# Fitting a minibinder to a CorA transporter

The site on this CorA family divalent cation transporter from Bacillaceae poses a mixed chemical problem. Its strands present aromatic and aliphatic side chains that favor burial, beside acids, histidines and backbone groups that need polar partners or water. A 70-residue minibinder has to accommodate both. Every structure and binding effect described here is a computed prediction, with no measurement behind it.

Target sequence: MIHTIAVTKDQQVLHDISIQELVDSKISWYWVDFHSPTEEETQLLYTFFNFHPLSIEDCLHFFQRPKVDFYEDYNFYVLHTINPQTLLAEEVDIFFGKNFIVSSPEE

Starting binder: RSARELADALRDLLLLPFRPPLEGGLVVEVLIFRYSEEAERIVREAAREDGWHPRIRPEYGVIFAMRVSR

The predicted pose of the binder on its target:
């Protein structure tokens, strides 16, 4: 499941628009949240977002130490949290660019 | 509540990323916090009263909040 928030140039906040709509010139900023994504949805990290393969590998395949990696168009953050019900460690991965945030919690 | 007031109310700030103004002078404020029931209540009130848009993920132990202004 992918959830979106977009901000238009005229200050409208749009919820749950499609990925394809994010490229519209009226969109000035967006946030994409990957929540238990399918394999097809995770391919968007490579194809639509074109993030660096090493960031995507860290996001999808391994529990990482907390860190920040610096790229030309975005920073990649690994944050650690605790699930309040299980008390188990959780990882939240964030691609943070000038005009966007993409979040992908590790499950 | 302003971003500062919200950050002060939510003690477990995980990330406060710098965000330069966007084209046309839009400012998008984003705050990322560790989840708690108190933080959820505070953020939901800010959403109702102060134009914040939350993403609450208790299963991942995180709350995101964003607001746009000019």
């Amino acid at each position: 499941m992918i959830h979106t928030i977009a901000v238009t140039k005229d200050q409208q906040v749009l919820h749950d628009i499609s990925i394809q709509e994010l490229v519209d010139s009226k969109i000035s900023w967006y946030w994409v949240d990957f929540h238990s994504p399918t394999e097809e949805e995770t391919q968007l990290l490579y194809t639509f977002f074109n993030f660096h393969p090493l960031s995507i590998e860290d996001c999808l395949h391994f529990f990482q130490r907390p860190k920040v990696d610096f790229y030309e168009d975005y920073n990649f953050y690994v944050l650690h949290t605790i699930n309040p019900q299980t008390l188990l460690a959780e990882e939240v991965d964030i691609f943070f660019g000038k005009n966007f945030i993409v979040s992908s919690p590790e499950e | 509540r302003s971003a500062r007031e919200l950050a002060d109310a939510l003690r477990d700030l995980l990330l406060l990323p710098f965000r330069p103004p966007l084209e046309g002078g839009l400012v998008v404020e984003v705050l990322i916090f560790r989840y708690s029931e108190e933080a959820e209540r505070i953020v939901r009130e800010a959403a109702r009263e102060d134009g914040w848009h939350p993403r609450i993920r208790p299963e991942y132990g995180v709350i995101f909040a964003m607001r746009v202004s000019r």

The starting binder lays its four strands against the site, covering target W29, W31 and F96, while a loop reaches target H35 and T81. Each trial is compared with the reference, the best design so far, and all changes are to the binder.

## Trial 1

F18→A, L26→Y and Y60→F together are predicted to bind far worse. In the reference, F18 grazes target F96, L26 rests on target K9 and Q11, and loop residue Y60 lies against target H35 and P105. The variant has no reliable pose, so the cause is unclear.

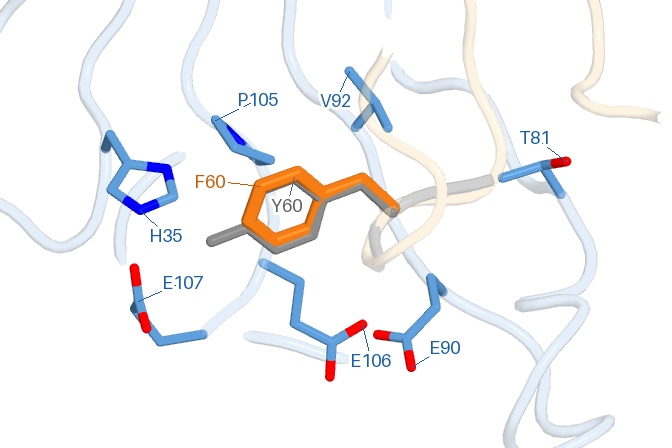
Y60→F near target H35, T81 and P105, with the old side chain gray, the new one orange and target residues blue. Throughout, dashed lines are the polar contacts of just the one model drawn; a bond that most other predictions lack is treated as absent in the text.

## Trial 2

With P58→D, M66→R and V68→I, predicted binding is much worse, and no convincing complex forms. M66, in strand 4, normally covers target I5, W29 and W31. A charge may be unwelcome on that nonpolar surface, though the other changes could contribute.

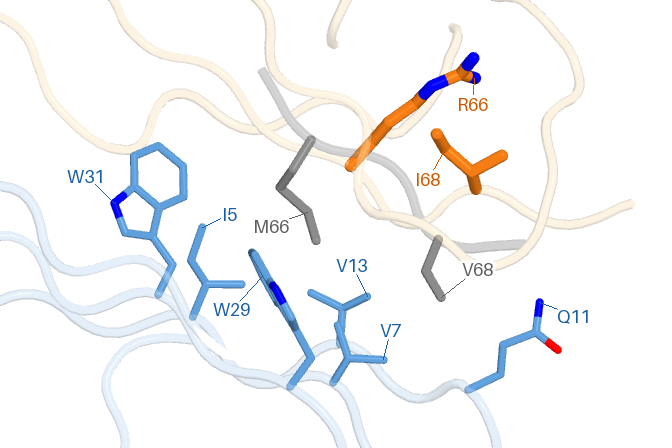
M66→R and V68→I, overlaid on the earlier pose, near target I5, V7, W29 and W31.

## Trial 3

L26→F, E59→D and V68→A are also predicted to bind far worse, with placement uncertain. Shortening E59 could cost its hydrogen bond to target H35, and alanine offers target V7 and Q11 less surface than V68 does.

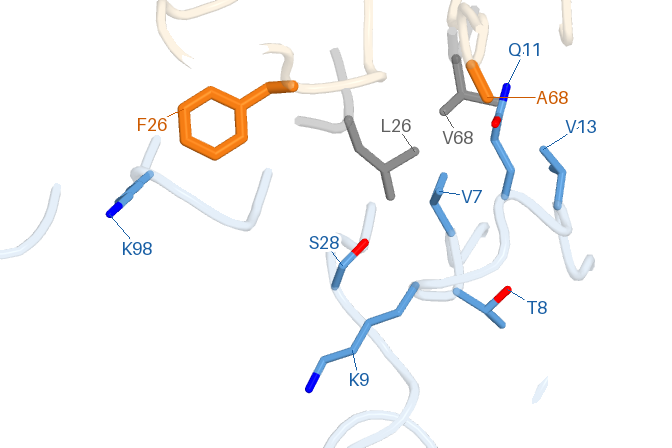
L26→F and V68→A, overlaid on the earlier pose, near target V7, K9 and Q11.

## Trial 4

Pairing L15→Q with E59→Y makes predicted binding much worse. Glutamine puts a polar group where strand 1 meets target Y77, and tyrosine removes the loop carboxylate that bonds to target H35. Without a dependable pose, either remains a suspect.

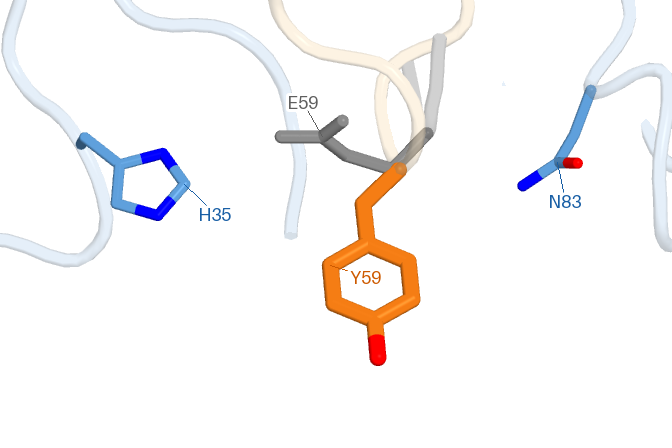
E59→Y beside target H35 and N83.

## Trial 5

The P58→S and V68→S variant is predicted to bind worse and has no settled pose. Serine gives up proline's loop constraint and valine's nonpolar contact with target V7; either loss might matter. The starting design remains the reference.

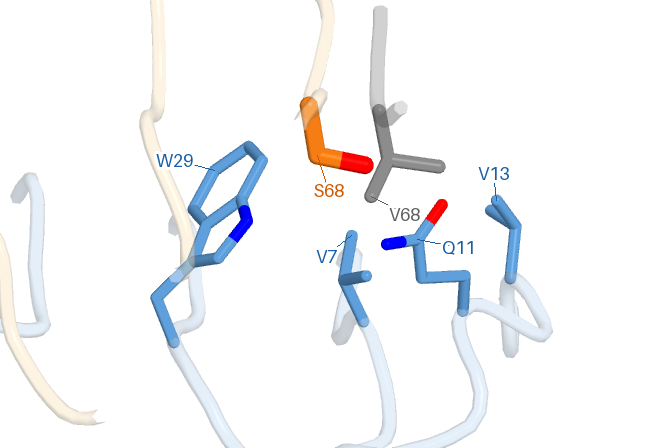
V68→S near target V7, Q11 and V13.

## Trial 6

G61→L alone is predicted to bind worse. Glycine, in strand 4, only brushes the target, whereas leucine packs against target N83, P84 and E90. Meanwhile binder Y35 leaves target P84, binder E59 loses its backbone bond to target N83, and binder R55 loses its salt bridge to target D16. The new packing seems to displace more useful contacts.

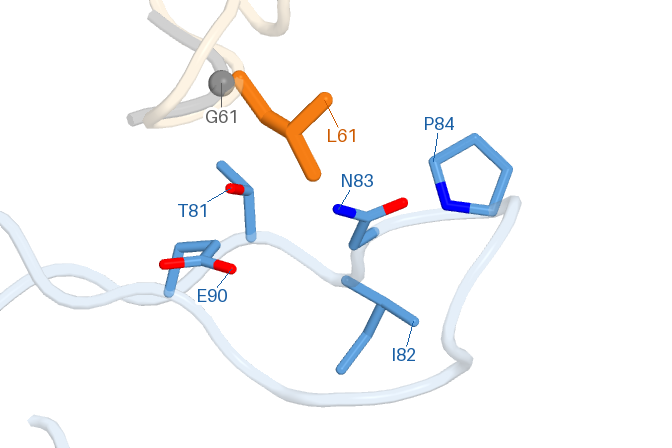
G61→L among target T81, N83, P84 and E90.

## Trial 7

S69→A leaves predicted binding about the same and is not kept. This strand 4 serine scarcely reaches target Q11, and alanine makes no lasting contact. Strand 1 shifts from target F96 toward L79, with no evident net benefit.

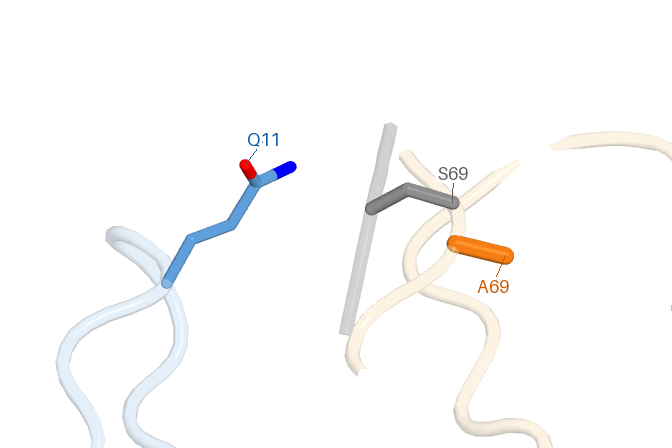
S69→A near target Q11.

## Trial 8

P20→W with G61→K is predicted to bind far better and becomes the reference. P20, in strand 1, has no steady partner; tryptophan packs against target W29, F96, N99, F100 and I101 and hydrogen-bonds to the backbone of target G97. A broad ring with an NH donor suits such an aromatic patch with a polar edge.

K61 rests on target T81, and binder L16 and F18 take over from L15 at target Y77. Tryptophan looks the likelier source of the gain, but this trial does not separate the changes.

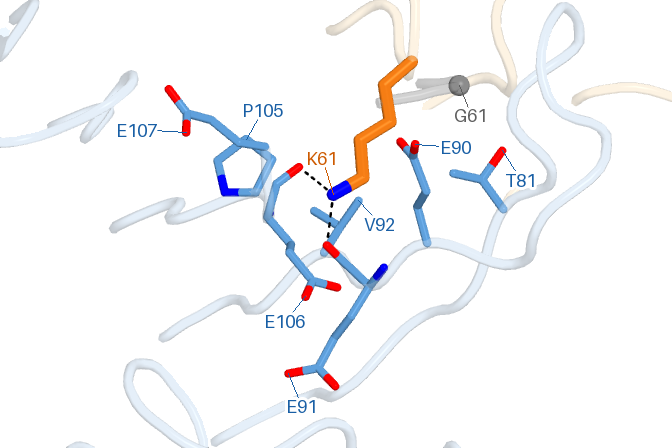
G61→K near target T81, E90 and E106.

## Trial 9

Y60→R is predicted to bind better and is carried forward. In the current reference, the tyrosine has no steady contact. Arginine forms a salt bridge with target E90, hydrogen-bonds to the backbones of target E91 and E106, and bonds through its own backbone to target T81. A long, positive hydrogen-bond donor complements this acidic corner, which probably explains the gain.

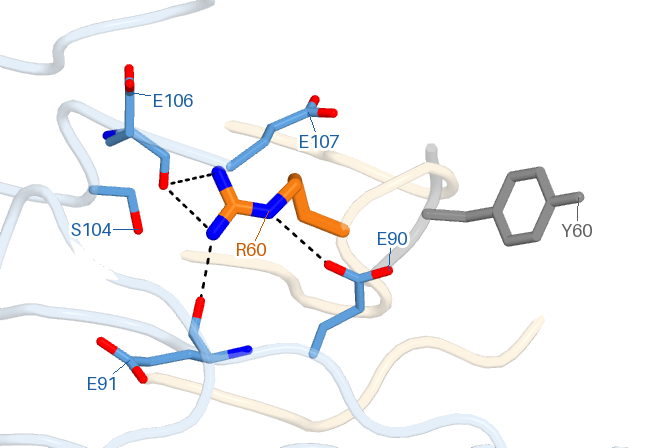
Y60→R near target E90, E91, E106 and E107, with the old binder overlaid on the new pose.

## Trial 10

Combining L15→F, F18→W and K61→N gives worse predicted binding. F15 gains packing on target L79 and H80, but W18 keeps only target Y77 and F96, losing the phenylalanine's contacts with I94 and I101. N61 bonds to the backbone of target I82 while giving up lysine's contacts with target N83 and E90. The larger ring at 18 may fit less well, though it is not tested alone.

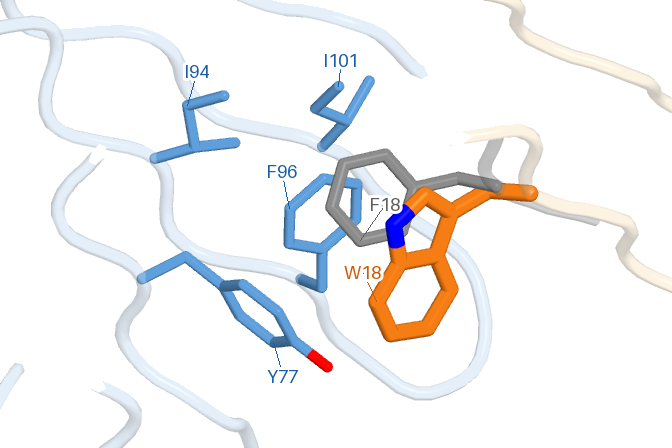
F18→W against target Y77, I94, F96 and I101.

## Trial 11

V30→L, H53→R and F64→D are predicted to bind far worse, leaving no trustworthy pose. In the reference, V30 touches target W29, H53 hydrogen-bonds to target H15, and F64 covers target W31, I94 and S103. Burying aspartate in place of that ring is a plausible cost.

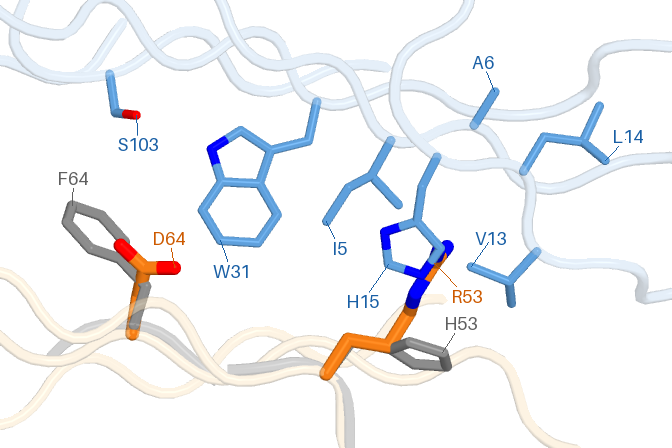
F64→D and H53→R, overlaid on the earlier pose, near target V13, H15, W31 and S103.

## Trial 12

A3→S makes essentially no difference to predicted binding, and the reference stands. Neither residue at this helix position holds a contact with the target.

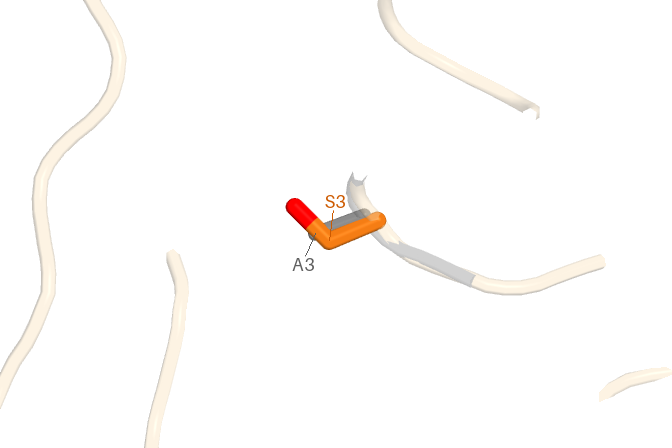
A3→S, with no target residue close enough to draw.

## Trial 13

For W20→V with L26→R, the prediction is much worse binding. Valine still touches target W29 and F96 but loses N99, F100, I101 and the G97 hydrogen bond. R26 meets target Q11 much as leucine does, so the missing tryptophan is the likelier cause.

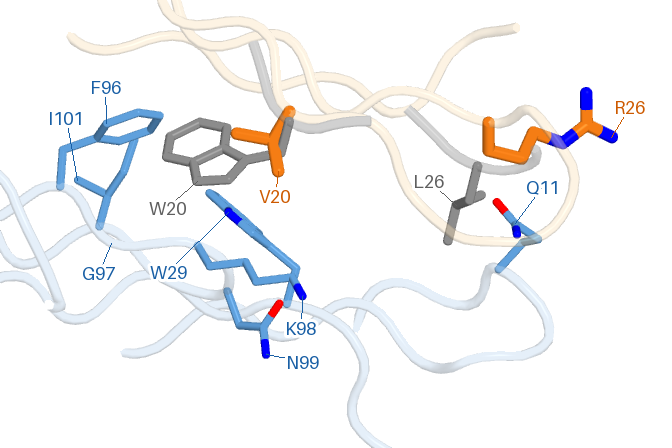
W20→V and L26→R near target Q11, W29, F96, G97 and I101.

## Trial 14

A3→S, R55→L and K61→G are predicted to bind better, and all pass into the reference. In strand 3, L55 gives up arginine's bonds to target H3 and D33 but packs on W31 and D33, while binder R57 supplies a salt bridge to that acid.

With glycine back at 61, binder Y35 again meets target P84 and binder E59 regains its backbone bond to target N83. Since A3→S alone is neutral, the gain probably comes from position 55, 61 or both.

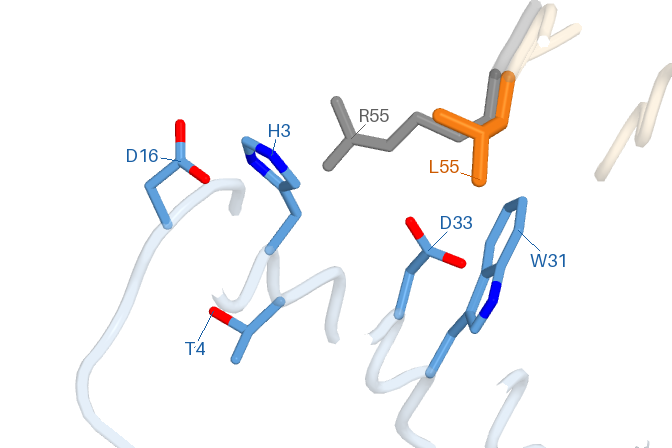
R55→L near target H3, W31 and D33.

## Trial 15

I32→Y with R57→F is predicted to bind far worse. Y32, in strand 2, keeps target L79 and I94 and adds V92. F57 packs on target H3, D33 and H35 but cannot replace arginine's salt bridge to D33 or hydrogen bond to H35. Binder R60 switches from target E90 to D33, suggesting that the abandoned acid disrupts the polar network.

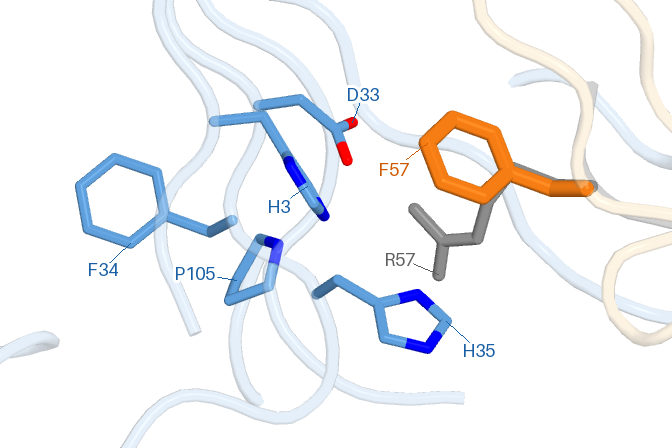
R57→F near target H3, D33 and H35.

## Trial 16

F18→L and L55→F together are predicted to bind worse. L18 retains target F96 but loses Y77, I94 and I101, while F55 stays on target W31 and trades D33 for I5. Reduced coverage at 18 may account for the decline.

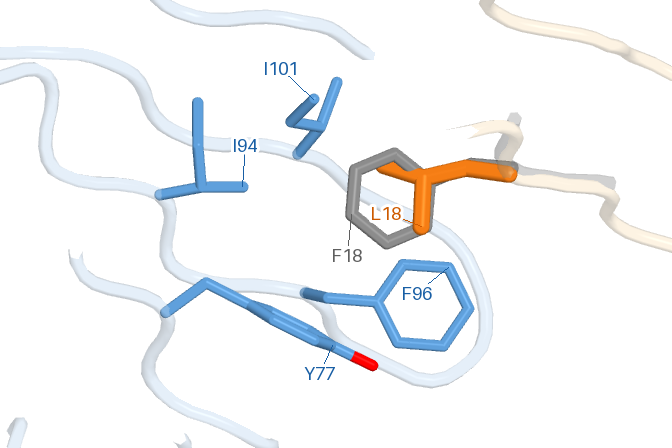
F18→L beside target Y77, I94, F96 and I101.

## What the target wants

The best design comes from trial 14 and is predicted to bind far better than the start. It carries A3→S, P20→W, R55→L and Y60→R, with glycine restored at 61.

Final binder: RSSRELADALRDLLLLPFRWPLEGGLVVEVLIFRYSEEAERIVREAAREDGWHPLIRPERGVIFAMRVSR

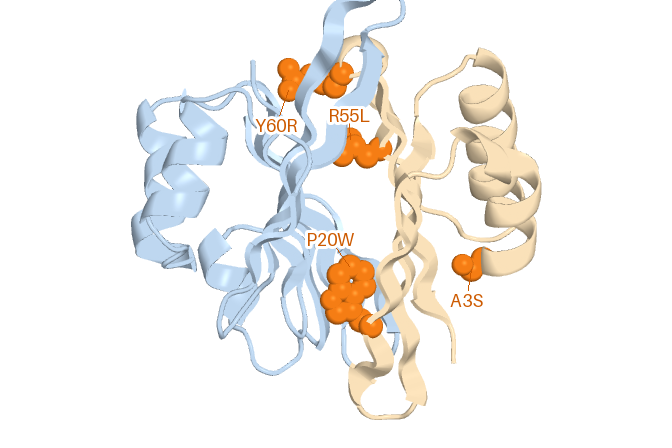
The final complex, with the target pale blue, the binder pale orange and side chains that differ from the start as orange spheres.

The predictions favor aromatic coverage around target F96 and I101, with tryptophan at binder position 20 and phenylalanine at 18. Binder L55, F64 and M66 provide nonpolar cover for target W31, and V68 does so for target V7. The acids call for positive partners: binder R57 for target D33 and, with the clearest single-change support, binder R60 for target E90. Glycine at 61 appears to leave room for contacts with target N83 and P84.

The predictions discourage leucine at 61 and, less directly because the changes come in groups, shrinking 20, resizing 18, removing the charge at 57 or introducing one at 64 or 66.